Side-chain edits in a minibinder against a carboxymuconolactone decarboxylase-like protein

The target is a carboxymuconolactone decarboxylase-like domain-containing protein from Pseudomonadota.

Target sequence: MIRKLPGFNRLLSATLIGASVTSVAAPVDMTDRRARGEAALTQITGGPGQAVVDSLKDTAPELADWILSFAYGDVFARPGLDHCTRELATVAALTALGNAQPQLKVHIGGALNVGCTPEAVVDVILQMTVYAGFPSALNGITAAREVFAARGISVKS

Starting minibinder: SNEERNRILREWADEYFAEYKSTKKTIMKKLSKALKSGSSKDMRKYVALYREKMAMPEKGIRYYAEQLGETEDEIRAKYAKYLN

Computed backbone of the complex, before any changes:
Amino acid sequence: MIRKLPGFNRLLSATLIGASVTSVAAPVDMTDRRARGEAALTQITGGPGQAVVDSLKDTAPELADWILSFAYGDVFARPGLDHCTRELATVAALTALGNAQPQLKVHIGGALNVGCTPEAVVDVILQMTVYAGFPSALNGITAAREVFAARGISVKS
Amino acid sequence: SNEERNRILREWADEYFAEYKSTKKTIMKKLSKALKSGSSKDMRKYVALYREKMAMPEKGIRYYAEQLGETEDEIRAKYAKYLN
């Protein structure tokens, strides 16, 4: 009557041992930027960032390639900032722009993924009142509340 | 009994989402190592594995919400410690 869903490791390990990613077998890796970008995007933004890139493949594949190779491969993978610091800078920029709510939510999630505290995320958004005004900061807080709610995170004052 | 059925389903759901969290943590460690080493082969391998594993939690949320007679939001809230 009831069924236990198969575990992740048993089903996927056997499949992946067999053949799943033969596309990476090329002897010369001419696409280090793209591979680095895919890895960094995955590490930082996880599934939401992958979904953005995947959504572009039929309409604007060049934009997907620029996001992966340039934004993540060349810029976000640079060693000068740790991932949390870099994501907080991104949250600040997107909050201040005020017109990028979907991408802002992806990067609020990204900040949490790489070890930023929810409190640090809120603090960065509040700082944007100084430079972008209260409407942009209020929208940023709304985006953060939505991401926190989806993750079961509660932030106290 | 319905009480015993639901107890079993909740145990299975807990195991399912705990395995997801553990597997995700392992993949991210390997991905970080691949980035530090510069191994494009390993980067592609663990990106592909992540894509496959990250598609599975929504299936579990839908299934256990249906089986327990709860909303998907209730399941997300109950197992949030494994999902984020």

All structures and binding outcomes described here are computed predictions, not measurements.

When E19F is introduced into the starting design, predicted binding is greatly weakened. In the binder's first helix, Glu19 lies against target Gly7 and Phe8 and hydrogen-bonds to the backbone of Phe8 and Asn9. A phenyl ring cannot make those bonds, but the variant cannot be placed reliably on the target, so the cause remains uncertain. The starting design stays as the current lead.

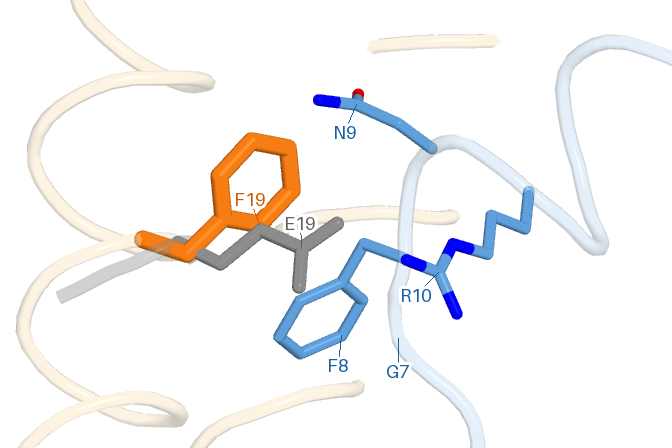
E19F overlaid on the earlier pose, with the old side chain in gray, the new one in orange, and target Gly7, Phe8, Asn9 and Arg10 in blue. Dashes in these pictures mark polar contacts in a single prediction; only those that persist from model to model count as bonds in the text.

T23Y is expected to leave binding about as it is. Binder Thr23 only grazes target Phe8 and Asn9, whereas tyrosine reaches across Phe8, Leu12 and Leu16. Losses elsewhere may offset this hydrophobic gain, as binder Tyr16 and Leu31 part from target Phe8 and Gln43, respectively. The edit is not kept.

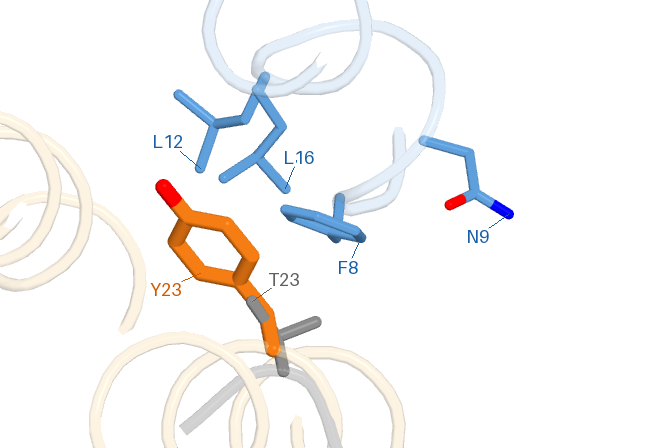
T23Y with target Phe8, Asn9, Leu12 and Leu16.

If E19W goes ahead, the current lead is predicted to be roughly matched, so glutamate stays. Tryptophan finds no lasting partner, and binder Ile8 and Tyr16 lose touch with target Ile2 and Phe8, respectively. The hydrogen bonds of Glu19 thus appear dispensable, and the contacts do not explain why phenylalanine fares so much worse.

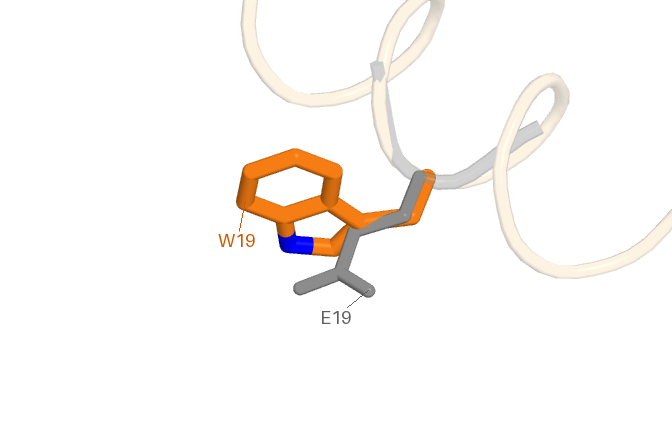
E19W, with the old binder overlaid on the new pose and no target residue near enough to draw.

Next to the current lead, the V47I variant is predicted to bind far worse and is discarded. Val47, in the binder's second helix, rests against target Glu38 and Ala39, while the variant has no dependable modelled arrangement. Isoleucine adds only a methylene group, which suggests little spare room against this target helix.

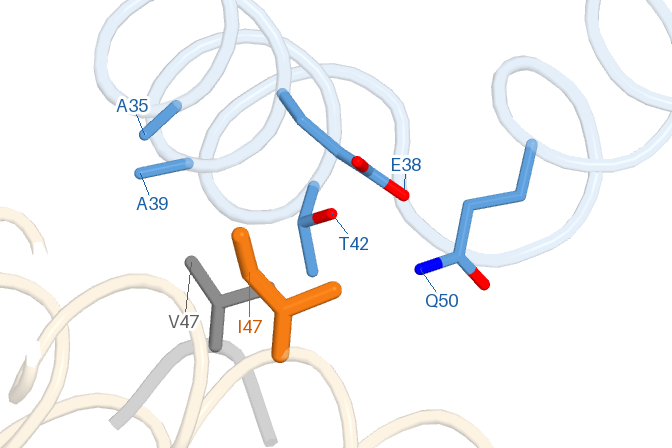
V47I with target Ala35, Glu38, Ala39, Thr42 and Gln50.

A48S yields a binder predicted to be about equivalent to the current lead and is not retained. Although next to binder Val47, neither alanine nor serine engages the target persistently, so the added hydroxyl seems to have nothing to contribute.

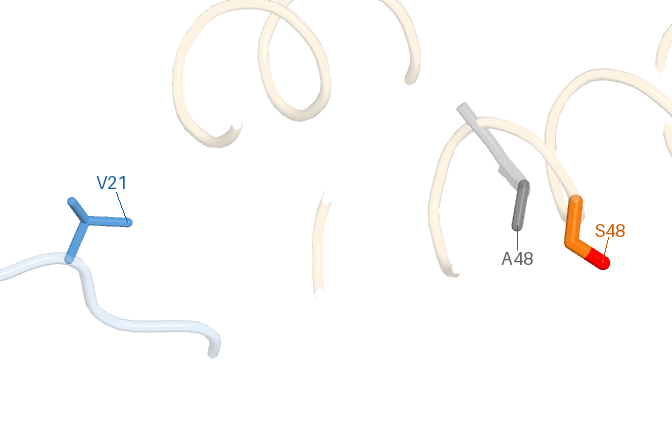
A48S with target Val21.

When A48R is introduced instead, computed binding is again essentially unchanged, and alanine stays. Even the long, charged arginine finds no stable partner, suggesting a peripheral position. Elsewhere, binder Leu35 gains contact with target Gln43, and binder Tyr16 loses target Phe8.

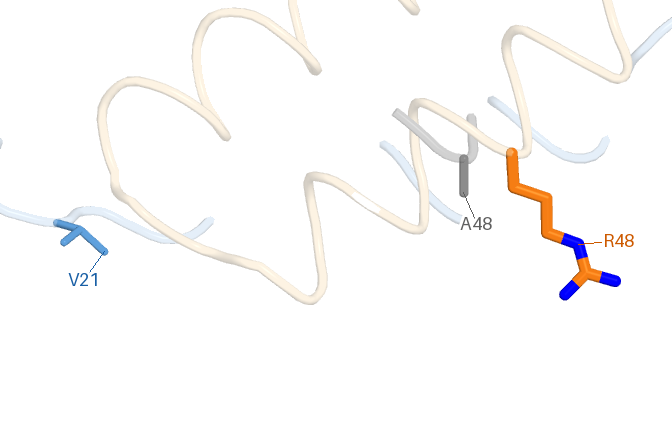
A48R with target Val21.

R44Q is expected to make little difference to binding and is not carried forward. Arg44, in the binder's second helix, touches target Ala35, and glutamine adds Pro27 and Met30. Binder Leu35 and Lys45 also pick up target Gln43 and Val21, respectively, while binder Tyr16 loses target Phe8. Broader contact does not by itself improve the prediction.

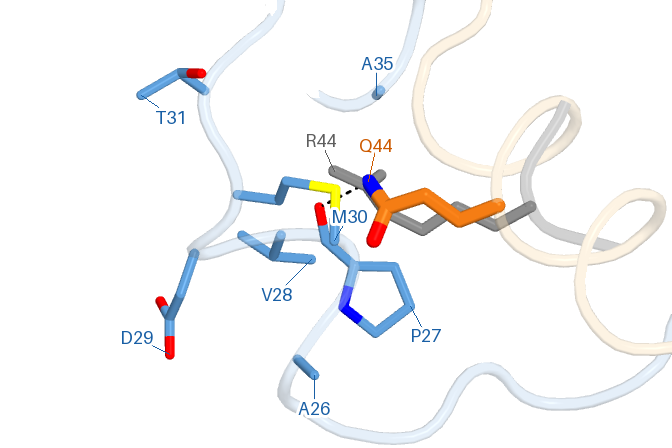
R44Q with target residues including Pro27, Met30 and Ala35.

If K53W is made, the current lead is expected to be about matched, so lysine remains. Binder Lys53 lies along target Phe8 and Leu12, of which tryptophan keeps only Phe8. That ring gains binder Ile27 but loses binder Tyr16 and Tyr20, while binder Glu19 adds a hydrogen bond and packing with target Asn9. These exchanges may cancel out.

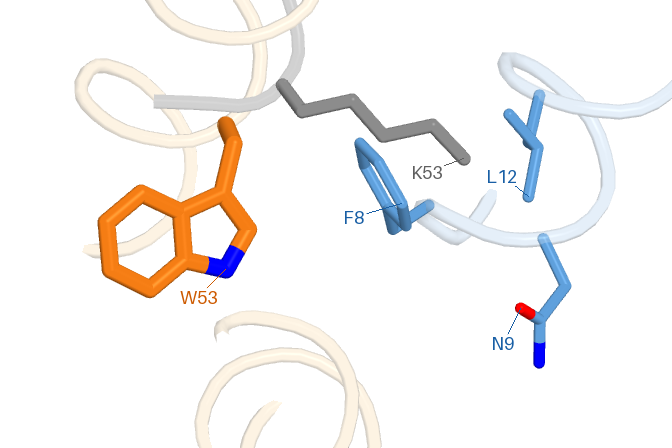
K53W with target Phe8, Asn9 and Leu12.

Compared with the current lead, the M28E variant is predicted to bind about equally well and is set aside. Met28, in the binder's first helix, meets target Thr42 and Gln43, but glutamate holds neither, so that packing appears nonessential. Binder Leu35 gains target Gln43, binder Ser40 moves its hydrogen bond from target Asp32 to the Asp29 backbone, and binder Tyr16 and Tyr20 leave target Phe8.

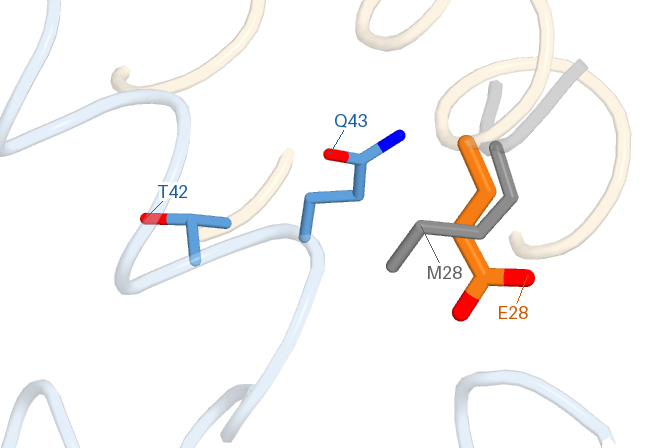
M28E with target Thr42 and Gln43.

M54K yields a binder predicted to be tighter, and this variant becomes the current lead. Met54, in the binder's second helix, has no consistent target partner, whereas lysine hydrogen-bonds to target Gln50. An amine on a flexible chain suits that polar amide, and the new bond plausibly explains the gain, which comes even though binder Tyr16 and Tyr20 lose target Phe8.

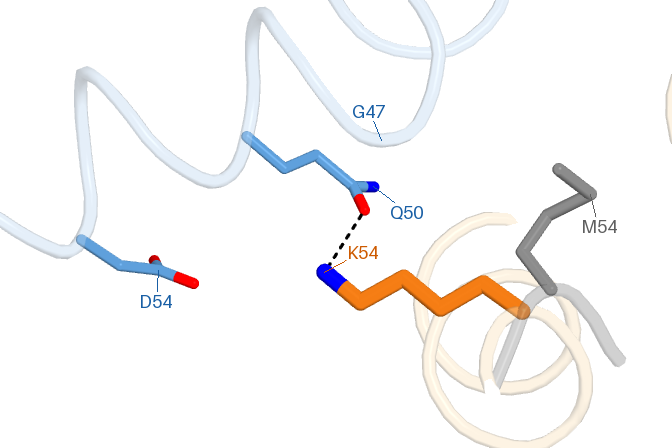
M54K with target Gly47, Gln50 and Asp54.

When A80I is introduced into the current lead, predicted binding is greatly improved, and the edit is carried forward alongside M54K. Ala80, in the binder's third helix, scarcely reaches target Arg151, but isoleucine settles against it. The larger hydrophobic group may cover the aliphatic part of the arginine, giving this helix a foothold.

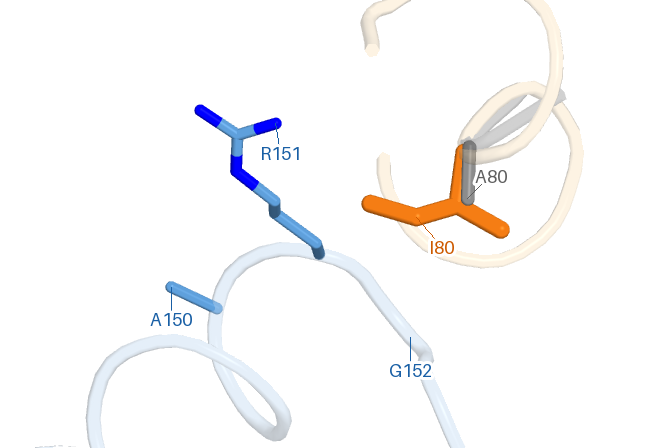
A80I with target Ala150, Arg151 and Gly152.

M43K is expected to weaken binding severely and is rejected. Met43, in the binder's second helix, fits against target Ala35, Arg36 and Ala39, and the lysine variant gives no trustworthy bound structure. A likely reason is that a positive charge is poorly accommodated beside alanine methyl groups and an arginine.

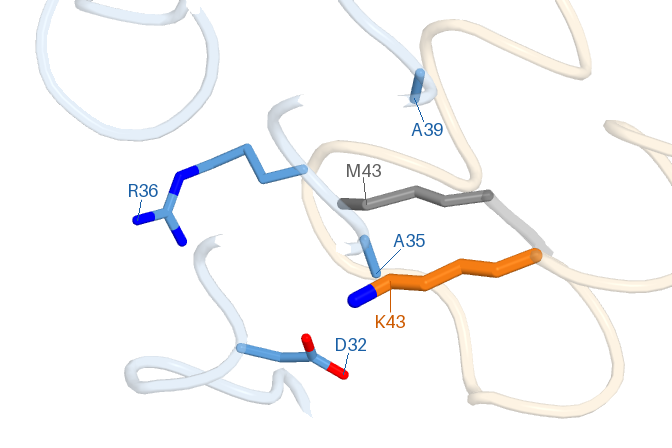
M43K overlaid on the earlier pose, with target Asp32, Ala35, Arg36 and Ala39.

If T23F goes ahead, the current lead is predicted to remain the better binder, so threonine stays. Both side chains contact target Phe8, but binder Ser40, Met56 and Tyr64 lose target Asp32, Gly7 and Leu5, respectively. The ring may shift the binder without the extra reach that tyrosine shows, although tyrosine is tested in an earlier design.

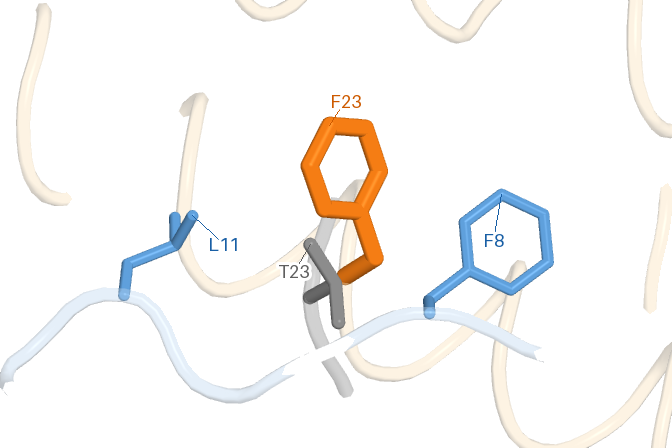
T23F with target Phe8 and Leu11.

Next to the current lead, the K41R variant binds about equally well in the prediction and is not adopted. Lys41, in the binder's second helix, makes no sustained contact, and arginine keeps the charge while merely brushing target Ser23. Binder Tyr64 loses target Leu5 at little apparent cost.

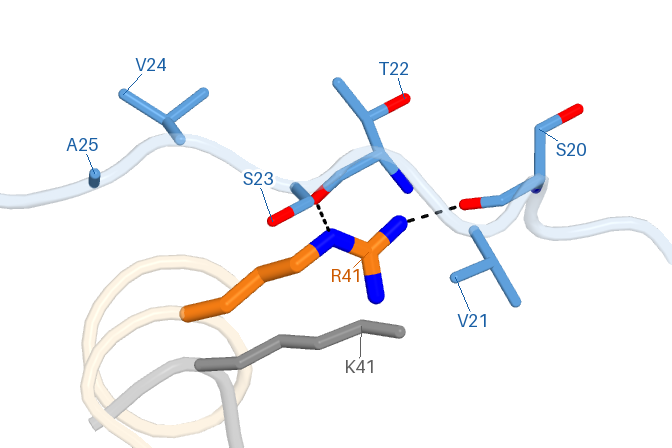
K41R with target Ser20 through Ala25, including Ser23.

V47Q, applied to the current lead, yields a binder predicted to be much looser and is dropped. Glutamine keeps valine's contact with target Glu38 but loses Ala39, while binder Leu35 gains target Gln43. Together with V47I, this suggests that the site needs valine's compact shape, since larger replacements fare badly whether polar or hydrophobic.

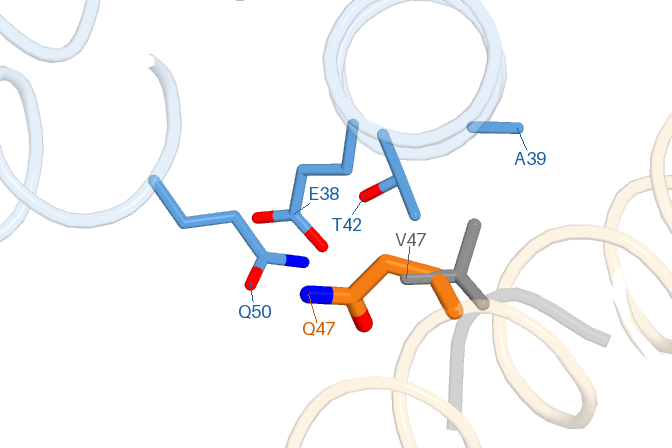
V47Q with target Glu38, Ala39, Thr42 and Gln50.

The best design overall carries M54K and A80I. Its interface is modelled with confidence, and it is predicted to bind far better than the starting design.

Final sequence: SNEERNRILREWADEYFAEYKSTKKTIMKKLSKALKSGSSKDMRKYVALYREKKAMPEKGIRYYAEQLGETEDEIRAKYIKYLN

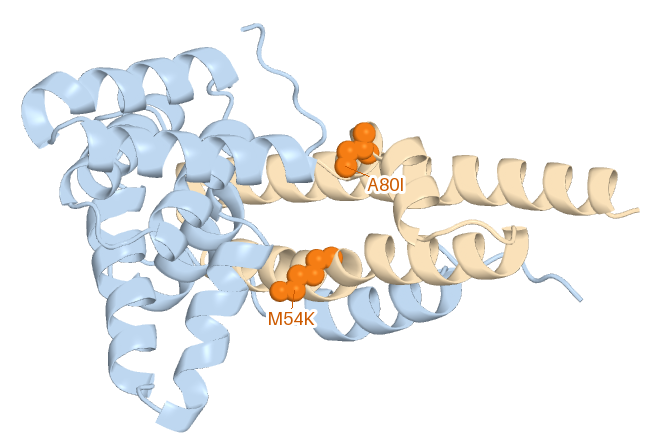
The final complex, with the target in pale blue, the binder in pale orange, and the M54K and A80I side chains as orange spheres.

For this target, the predictions favor a close nonpolar fit from the binder's second helix, with Met43 against target Ala35, Arg36 and Ala39, and compact Val47 against target Glu38 and Ala39. They also favor a hydrogen-bond donor, lysine, at binder position 54 facing target Gln50, and especially a larger hydrophobic residue, isoleucine, at binder position 80 against target Arg151. In the modelled complex, binder Trp12 and Tyr63 hold the target's N-terminal segment, binder Tyr50 sits against target Thr42 and Gln50, and binder Glu15 and Arg51 form salt bridges with target Lys4 and Asp54, respectively, although no variant tests these.

The predictions disfavor lysine at binder position 43, larger side chains at 47, and phenylalanine at 19 or 23. The replacements tried at binder positions 28, 41, 44, 48 and 53 are tolerated without benefit, and adding aromatic bulk around target Phe8 brings no predicted gain.